A helical surface that mixes greasy and charged side chains poses a chemical problem: a binder must cover the nonpolar patches without stranding the polar groups between them. The target here, bacterial 30S ribosomal protein S23, offers such a surface to a two-helix minibinder.

Target: MSFKELDLWEKSIELVTDIYSLTKKFPKSEIYGLTMQMRRAAVSIPSNIAEGNGRGSSKEFIQFLIVSRGSLTELMTQVEISKRLGFIPKDESKDLLEKMERIMMMLNKLITTLRSKLNS

Starting binder: DAREDLKKLRARFKKTQAKLRKLAKEEGPDGEDVKRLYRAARIFFRSQARKILEDDAKKKKKK

Backbone model:
């Protein structure tokens, strides 16, 4: 039994915890700005993976995975913005972006695998 | 076998629930994002358990 979908989902949960920890340090003025937006984008990633997986069809799963990928891209942009605003140290931002690139690779591999099943 | 896979899945689910409880304590009074994660976790682990049981049922039919 392969747990590759579970591994992806769990990595996305770890990303959520990282973003919550990171955004605790953000200026209070960002509570309804970057803090809220980044936490929401982060939560959307594992939420859409789970909802798509629960639908039971590869076609529907792909649709939800594409939404997760979009949220991950949004979060990457928000991390870059936060770095440029001075909210995140440069090295910490780099480590976080590398983690998100890993999740992006896993998402893309899963989408490719599911698409190949639909075309076979 | 399915029993071993279900035990591993259950253990990982408990670990996830503990993380979500910690996030819920740290979120503000309207923690809708963490509530969404709780629902997602239940959906996902239920779906994975179903897959394990379906795969096991297929093995028994081939016998």

All structures and binding outcomes here are computed predictions, with no measurement behind them. Each variant mutates the running best, initially the starting binder.

The first variant, p.Ala40Asn, replaces a second-helix alanine resting on target Ser47. Predicted affinity decreases relative to the running best. Asn40 only grazes target Ser47 and Ala50, and binder Gln48 loses its hydrogen bond to target Asn53. The larger, polar amide probably fits this close approach poorly.

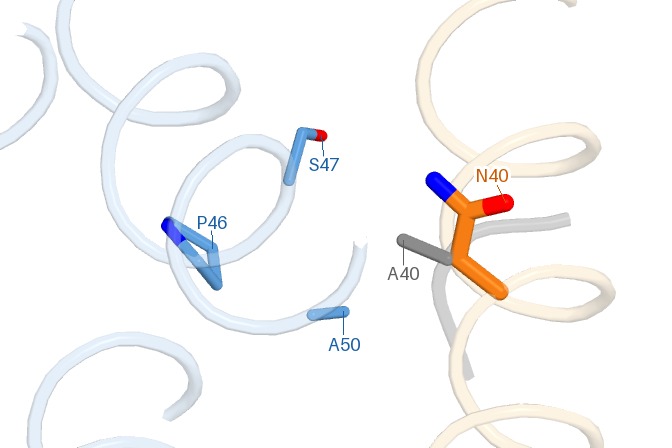
Close-up of p.Ala40Asn with target Pro46, Ser47 and Ala50, showing the old side chain in gray, the new in orange and target residues in blue. The close-ups each come from a single predicted structure, whose polar contacts are dashed; the text goes by what most predictions agree on, which may be fewer bonds.

In the loop between the helices, Pro29 has no lasting hold on the target. Mutation p.Pro29Ala yields a binder predicted to grip more firmly, which becomes the running best. Ala29 meets target Tyr20, binder Asp33 hydrogen-bonds to that tyrosine, and binder Glu27 takes over from Glu26 in pairing with target Lys24. Removing proline's backbone constraint may let the loop settle.

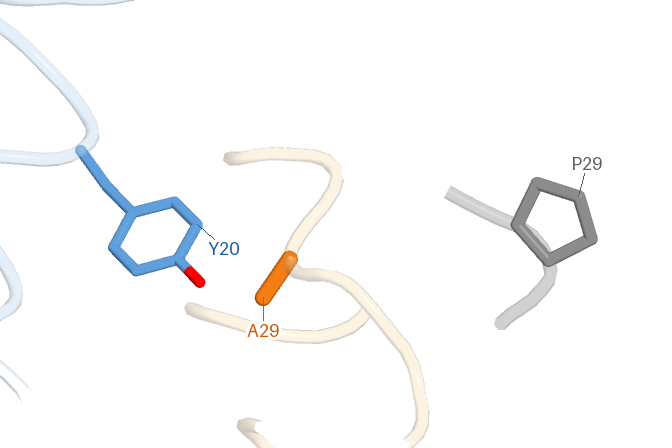
p.Pro29Ala beside target Tyr20, with the old binder overlaid on the new pose.

Next is p.Asp55Glu, at a second-helix position clear of the target: predicted binding holds steady. Glu55 keeps the charge and also finds no partner.

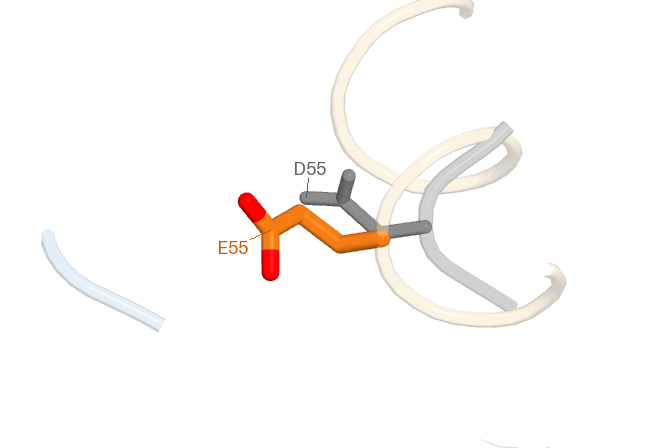
p.Asp55Glu, with no target residue near enough to draw.

In p.Asp33Leu + p.Phe44Met + p.Ser47Ala + p.Asp55Glu, three interface residues change. Asp33 touches target Tyr20 and Val43, Phe44 nestles among target Glu5, Leu6, Trp9, Ala50 and Asn53, and Ser47 hydrogen-bonds to target Asn53. Modelled binding is left essentially unchanged. Leu33 lies against target Arg39, Arg40 and Val43, while Met44 fills much the same hollow as phenylalanine. New nonpolar contact may offset the hydrogen bonds lost at 33 and 47.

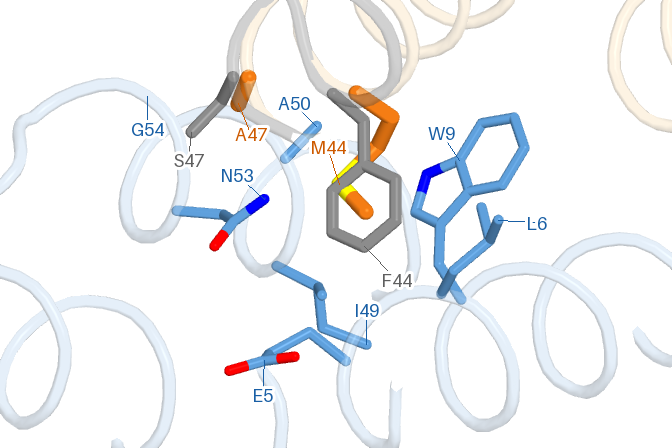
p.Phe44Met and p.Ser47Ala near target Leu6, Trp9, Ala50 and Asn53.

The variant p.Glu4Asp + p.Glu32Pro + p.Asp33Leu + p.Ala41Met alters two noncontacting residues, Asp33 again, and an alanine touching target Trp9. Predicted affinity is maintained. Leu33 repeats its contacts and Met41 stays on the tryptophan, suggesting room for bulk at 41.

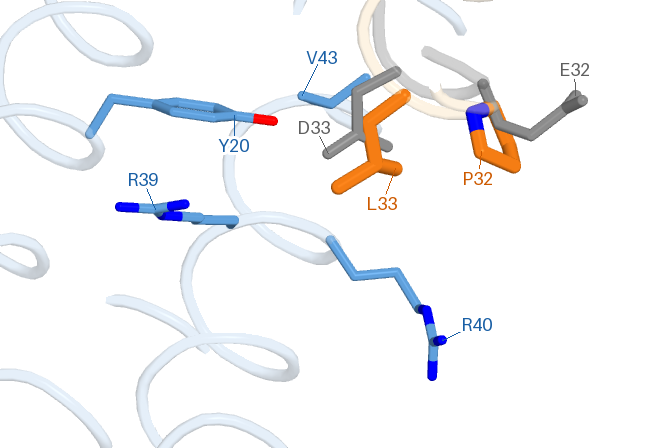
p.Asp33Leu and p.Glu32Pro with target Tyr20, Arg39, Arg40 and Val43.

Consider p.Ala29His + p.Asp33Tyr + p.Arg50Lys + p.Lys51Asp. Ala29 and Asp33 share target Tyr20, Arg50 brushes target Gly54, and Lys51 pairs with target Glu5. The resulting binder is predicted to grip far less firmly. Tyr33 spreads across target Met36, Arg39, Arg40 and Val43, but His29 disengages and the salt bridge from binder Arg39 to target Glu51 breaks. Asp51 may also repel target Glu5, though no single cause is isolated.

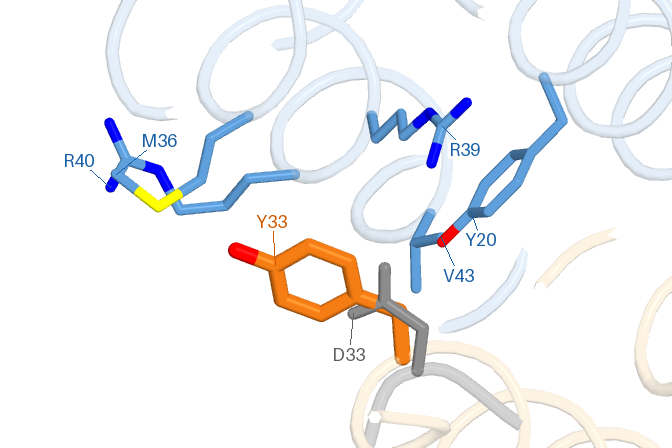
p.Asp33Tyr with target Tyr20, Met36, Arg39, Arg40 and Val43.

Among p.Leu6Phe + p.Tyr38Phe + p.Phe44Met + p.Arg46Lys, only Phe44, in the hollow beside target Trp9, starts at the interface. Computed binding holds steady. Met44 retains its neighbours except target Glu5, so a flexible hydrophobe seems an adequate substitute for the ring.

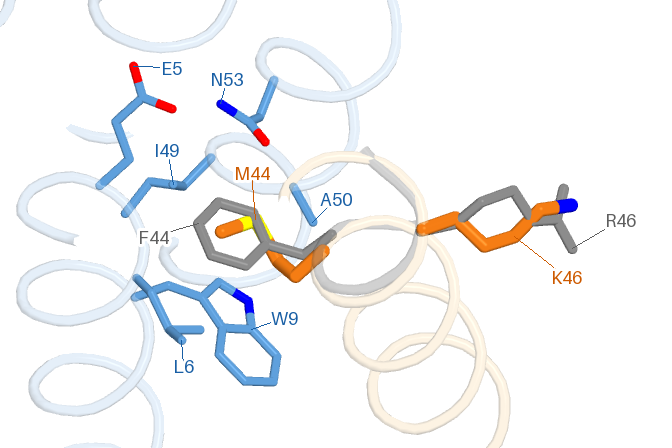
p.Phe44Met and p.Arg46Lys with target Leu6, Trp9, Ala50 and Asn53.

Leu20, in the first helix, makes no persistent target contact. When p.Leu20Met is introduced, predicted binding weakens. Met20 reaches target Ile13, yet binder Arg39 and Arg36 lose their links to target Glu51 and Ser44, and binder Phe45 leaves target Leu6. The longer side chain may shift how the second helix sits.

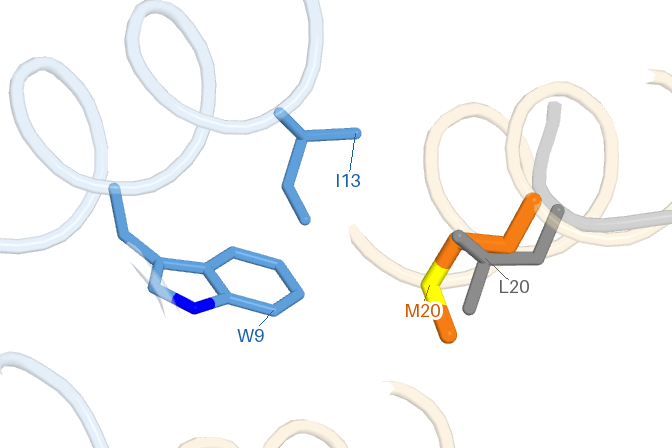
p.Leu20Met near target Trp9 and Ile13.

The variant p.Arg36Ala + p.Phe44Met + p.Lys51Gln + p.Lys59Ala removes Arg36's hydrogen bonds to target Ser44 and Ser47, Phe44's ring beside target Trp9, Lys51's pairing with target Glu5, and an uninvolved lysine. Expected affinity is maintained. Ala36 only skims the target, Met44 holds the hollow, and Gln51 touches target Met1. The polar links from 36 and 51 appear dispensable here.

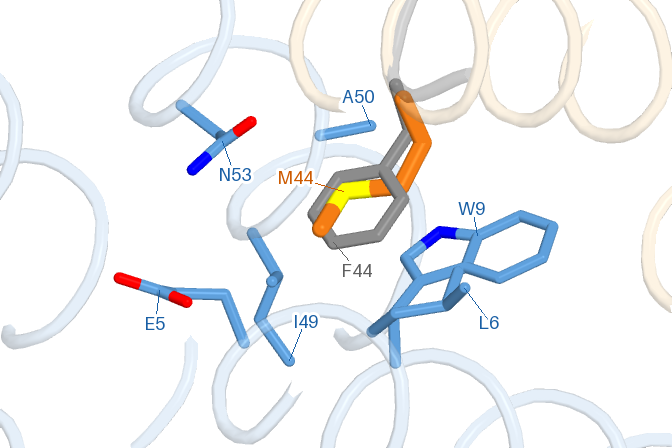
p.Phe44Met among target Glu5, Leu6, Trp9, Ala50 and Asn53.

In p.Ala29Leu + p.Leu37Met + p.Phe44Leu + p.Arg50Lys, the outgoing residues touch target Tyr20, Val43, the Trp9 hollow and, faintly, Gly54, respectively. This binder is predicted to grip much less firmly. The three new hydrophobes keep most contacts, and Met37 adds target Val16, so local packing hardly explains the drop. Binder Arg39 again loses target Glu51, perhaps reflecting a displaced helix.

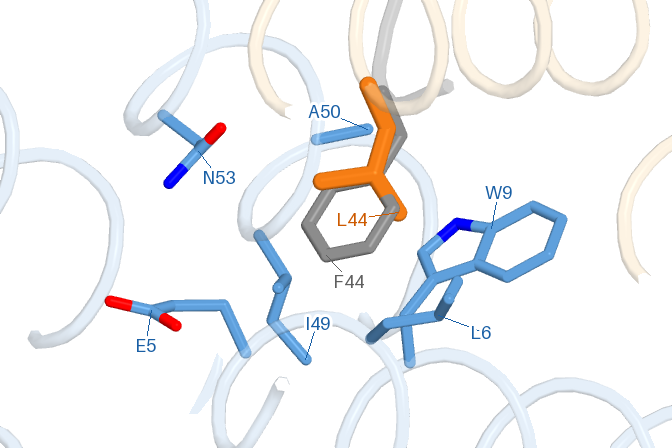
p.Phe44Leu with target Leu6, Trp9, Ala50 and Asn53.

Then comes p.Lys8Leu + p.Asp33Glu + p.Arg36Lys + p.Ile43Ala. Lys8 leans on target Phe3, Asp33 bonds to target Tyr20, Arg36 spans target Val43, Ser44 and Ser47, and Ile43 skims target Ala50, Glu51 and Gly54. Predicted binding deteriorates sharply. Leu8, Lys36 and Ala43 all lose touch, Glu33 keeps only target Val43, and binder Arg39 releases target Glu51. The losses probably add up.

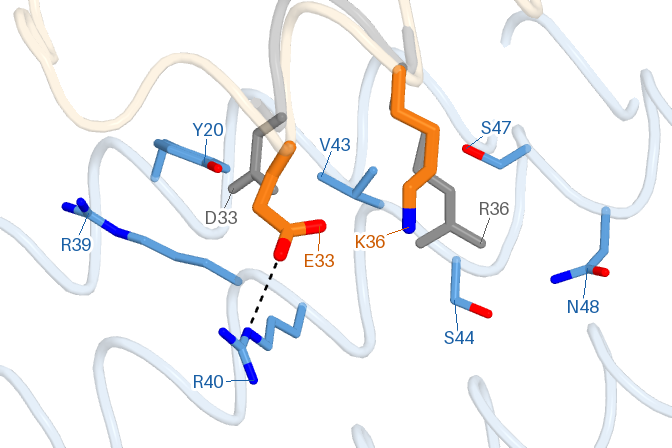
p.Asp33Glu and p.Arg36Lys near target Tyr20, Val43, Ser44 and Ser47.

In p.Phe13Met + p.Thr16Val + p.Ala41Tyr + p.Lys51Gln, Phe13 starts without a target partner, Thr16 and Ala41 touch target Trp9, and Lys51 pairs with target Glu5. With these introduced, modelled binding improves, and all four carry forward into the running best. Met13, Val16 and Tyr41 surround the tryptophan, Val16 also reaches target Ile13, and Gln51 disengages. Ala29 leaves target Tyr20, while binder Glu27 gains target Arg39. Fuller nonpolar cover of the indole ring is a plausible reason, though the credit belongs to the set.

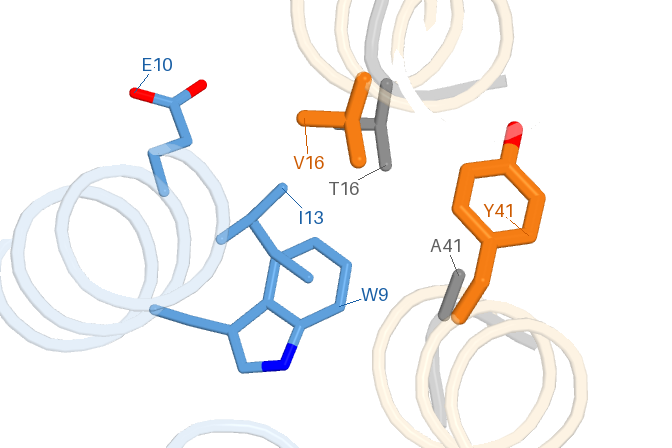
p.Thr16Val and p.Ala41Tyr with target Trp9, Glu10 and Ile13.

The variant p.Arg12Asn + p.Glu27Asp + p.Arg36Tyr + p.Asp55Phe changes Arg12, paired with target Asp7 and Glu10; Glu27, paired with target Lys24 and Arg39; Arg36, bonded to target Ser44; and the free Asp55. Predicted affinity decreases steeply. Asn12 retains only target Leu6, Asp27 reaches nothing, and Tyr36 keeps packing without the hydrogen bond. Losing salt bridges at two separate patches is a likely cause.

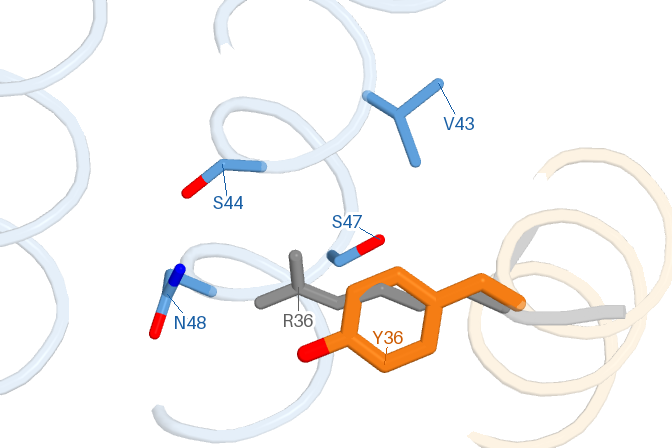
p.Arg36Tyr with target Val43, Ser44, Ser47 and Asn48.

At the binder's amino terminus, Asp1 sits clear of the target. Mutation p.Asp1Ser yields a binder expected to grip just as firmly. Ser1 likewise stays outside the interface.

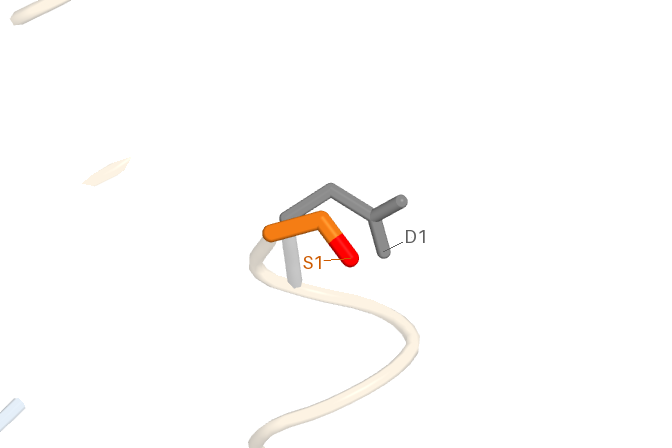
p.Asp1Ser, with no target residue within drawing range.

Mutation p.Lys8Glu reverses the charge of a residue lying against target Phe3: predicted binding holds steady. Glu8 keeps that contact, which probably relies on the side chain's carbon stem.

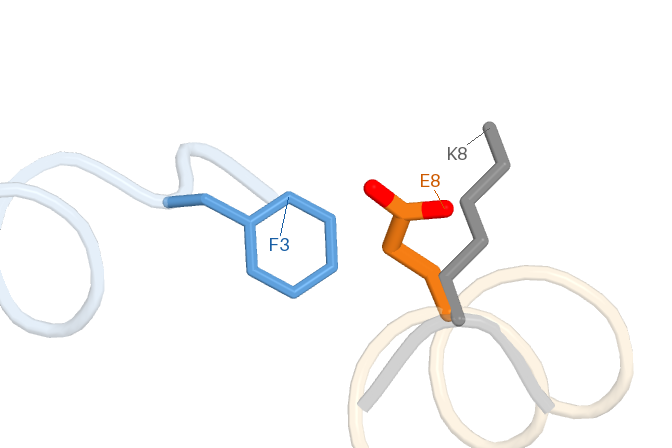
p.Lys8Glu beside target Phe3.

In p.Arg12Tyr + p.Lys19Arg + p.Leu20Val + p.Arg36Ile, Arg12 starts paired with target Asp7 and Glu10, Lys19 grazes target Glu14, Leu20 now touches target Ile13, and Arg36 bonds to target Ser44. When these are introduced, computed binding weakens greatly. Tyr12 hydrogen-bonds to the backbone of target Asp7 and Arg19 pairs with target Glu10, but Val20 falls short and Ile36 keeps only target Val43. Binder Glu26 and Glu27 also lose salt bridges, and the new links apparently cannot compensate.

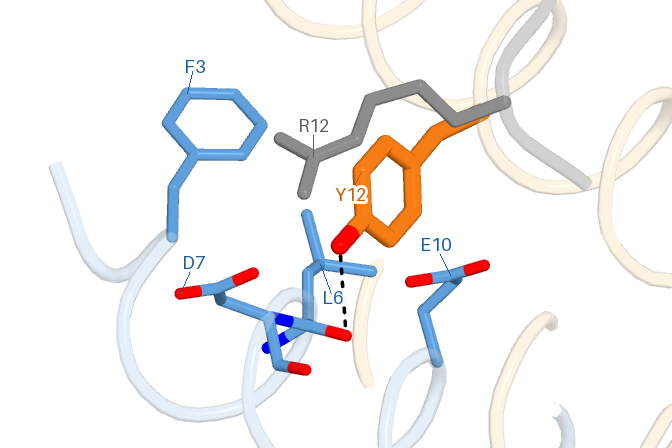
p.Arg12Tyr with target Phe3, Leu6, Asp7 and Glu10.

Mutation p.Asp55Glu returns on the present running best, where Asp55 still lacks a partner. Predicted affinity is maintained. Glu55 stays unengaged, and a new hydrogen bond from binder Gln51 to target Glu5 brings no evident gain.

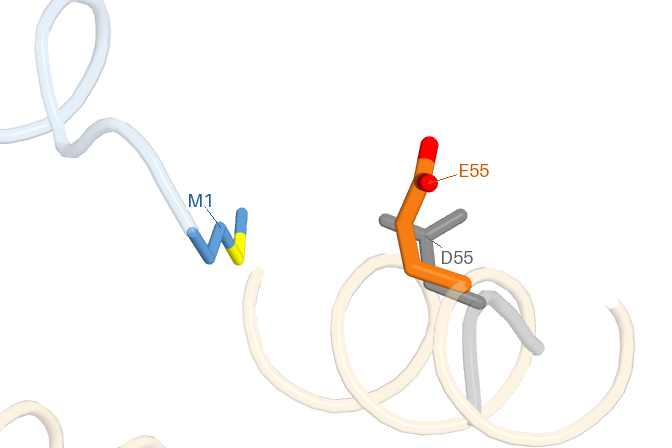
p.Asp55Glu near target Met1.

The overall best carries p.Phe13Met + p.Thr16Val + p.Pro29Ala + p.Ala41Tyr + p.Lys51Gln. It is predicted to bind far better than the start, with a confidently modelled interface.

Final binder: DAREDLKKLRARMKKVQAKLRKLAKEEGADGEDVKRLYRAYRIFFRSQARQILEDDAKKKKKK

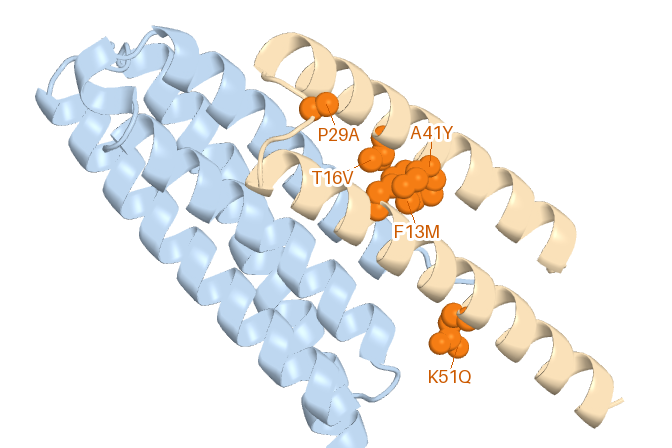
The whole final complex, with the target pale blue, the binder pale orange and side chains that differ from the start as orange spheres.

For this target, the predictions favor nonpolar cover around its Trp9 and Ile13, supplied by binder Met13, Val16, Leu20 and Tyr41, with phenylalanine or methionine at 44. They favor alanine over proline at binder position 29, and alanine over asparagine at 40.

Around that core, they favor keeping complementary charges: binder Arg12 against target Asp7 and Glu10, binder Glu26 and Glu27 against the target's Lys24 and Arg39 patch, and binder Arg39 against target Glu51. This support is indirect, since none of these residues is mutated alone. Binder positions 1 and 55 tolerate the small polar swaps tried, and 8 tolerates charge reversal.

The predictions argue against methionine at binder position 20 and counsel caution with combinations that strip salt bridges, place an acid at 51, or put lysine, tyrosine or isoleucine at 36, even though alanine is tolerated there.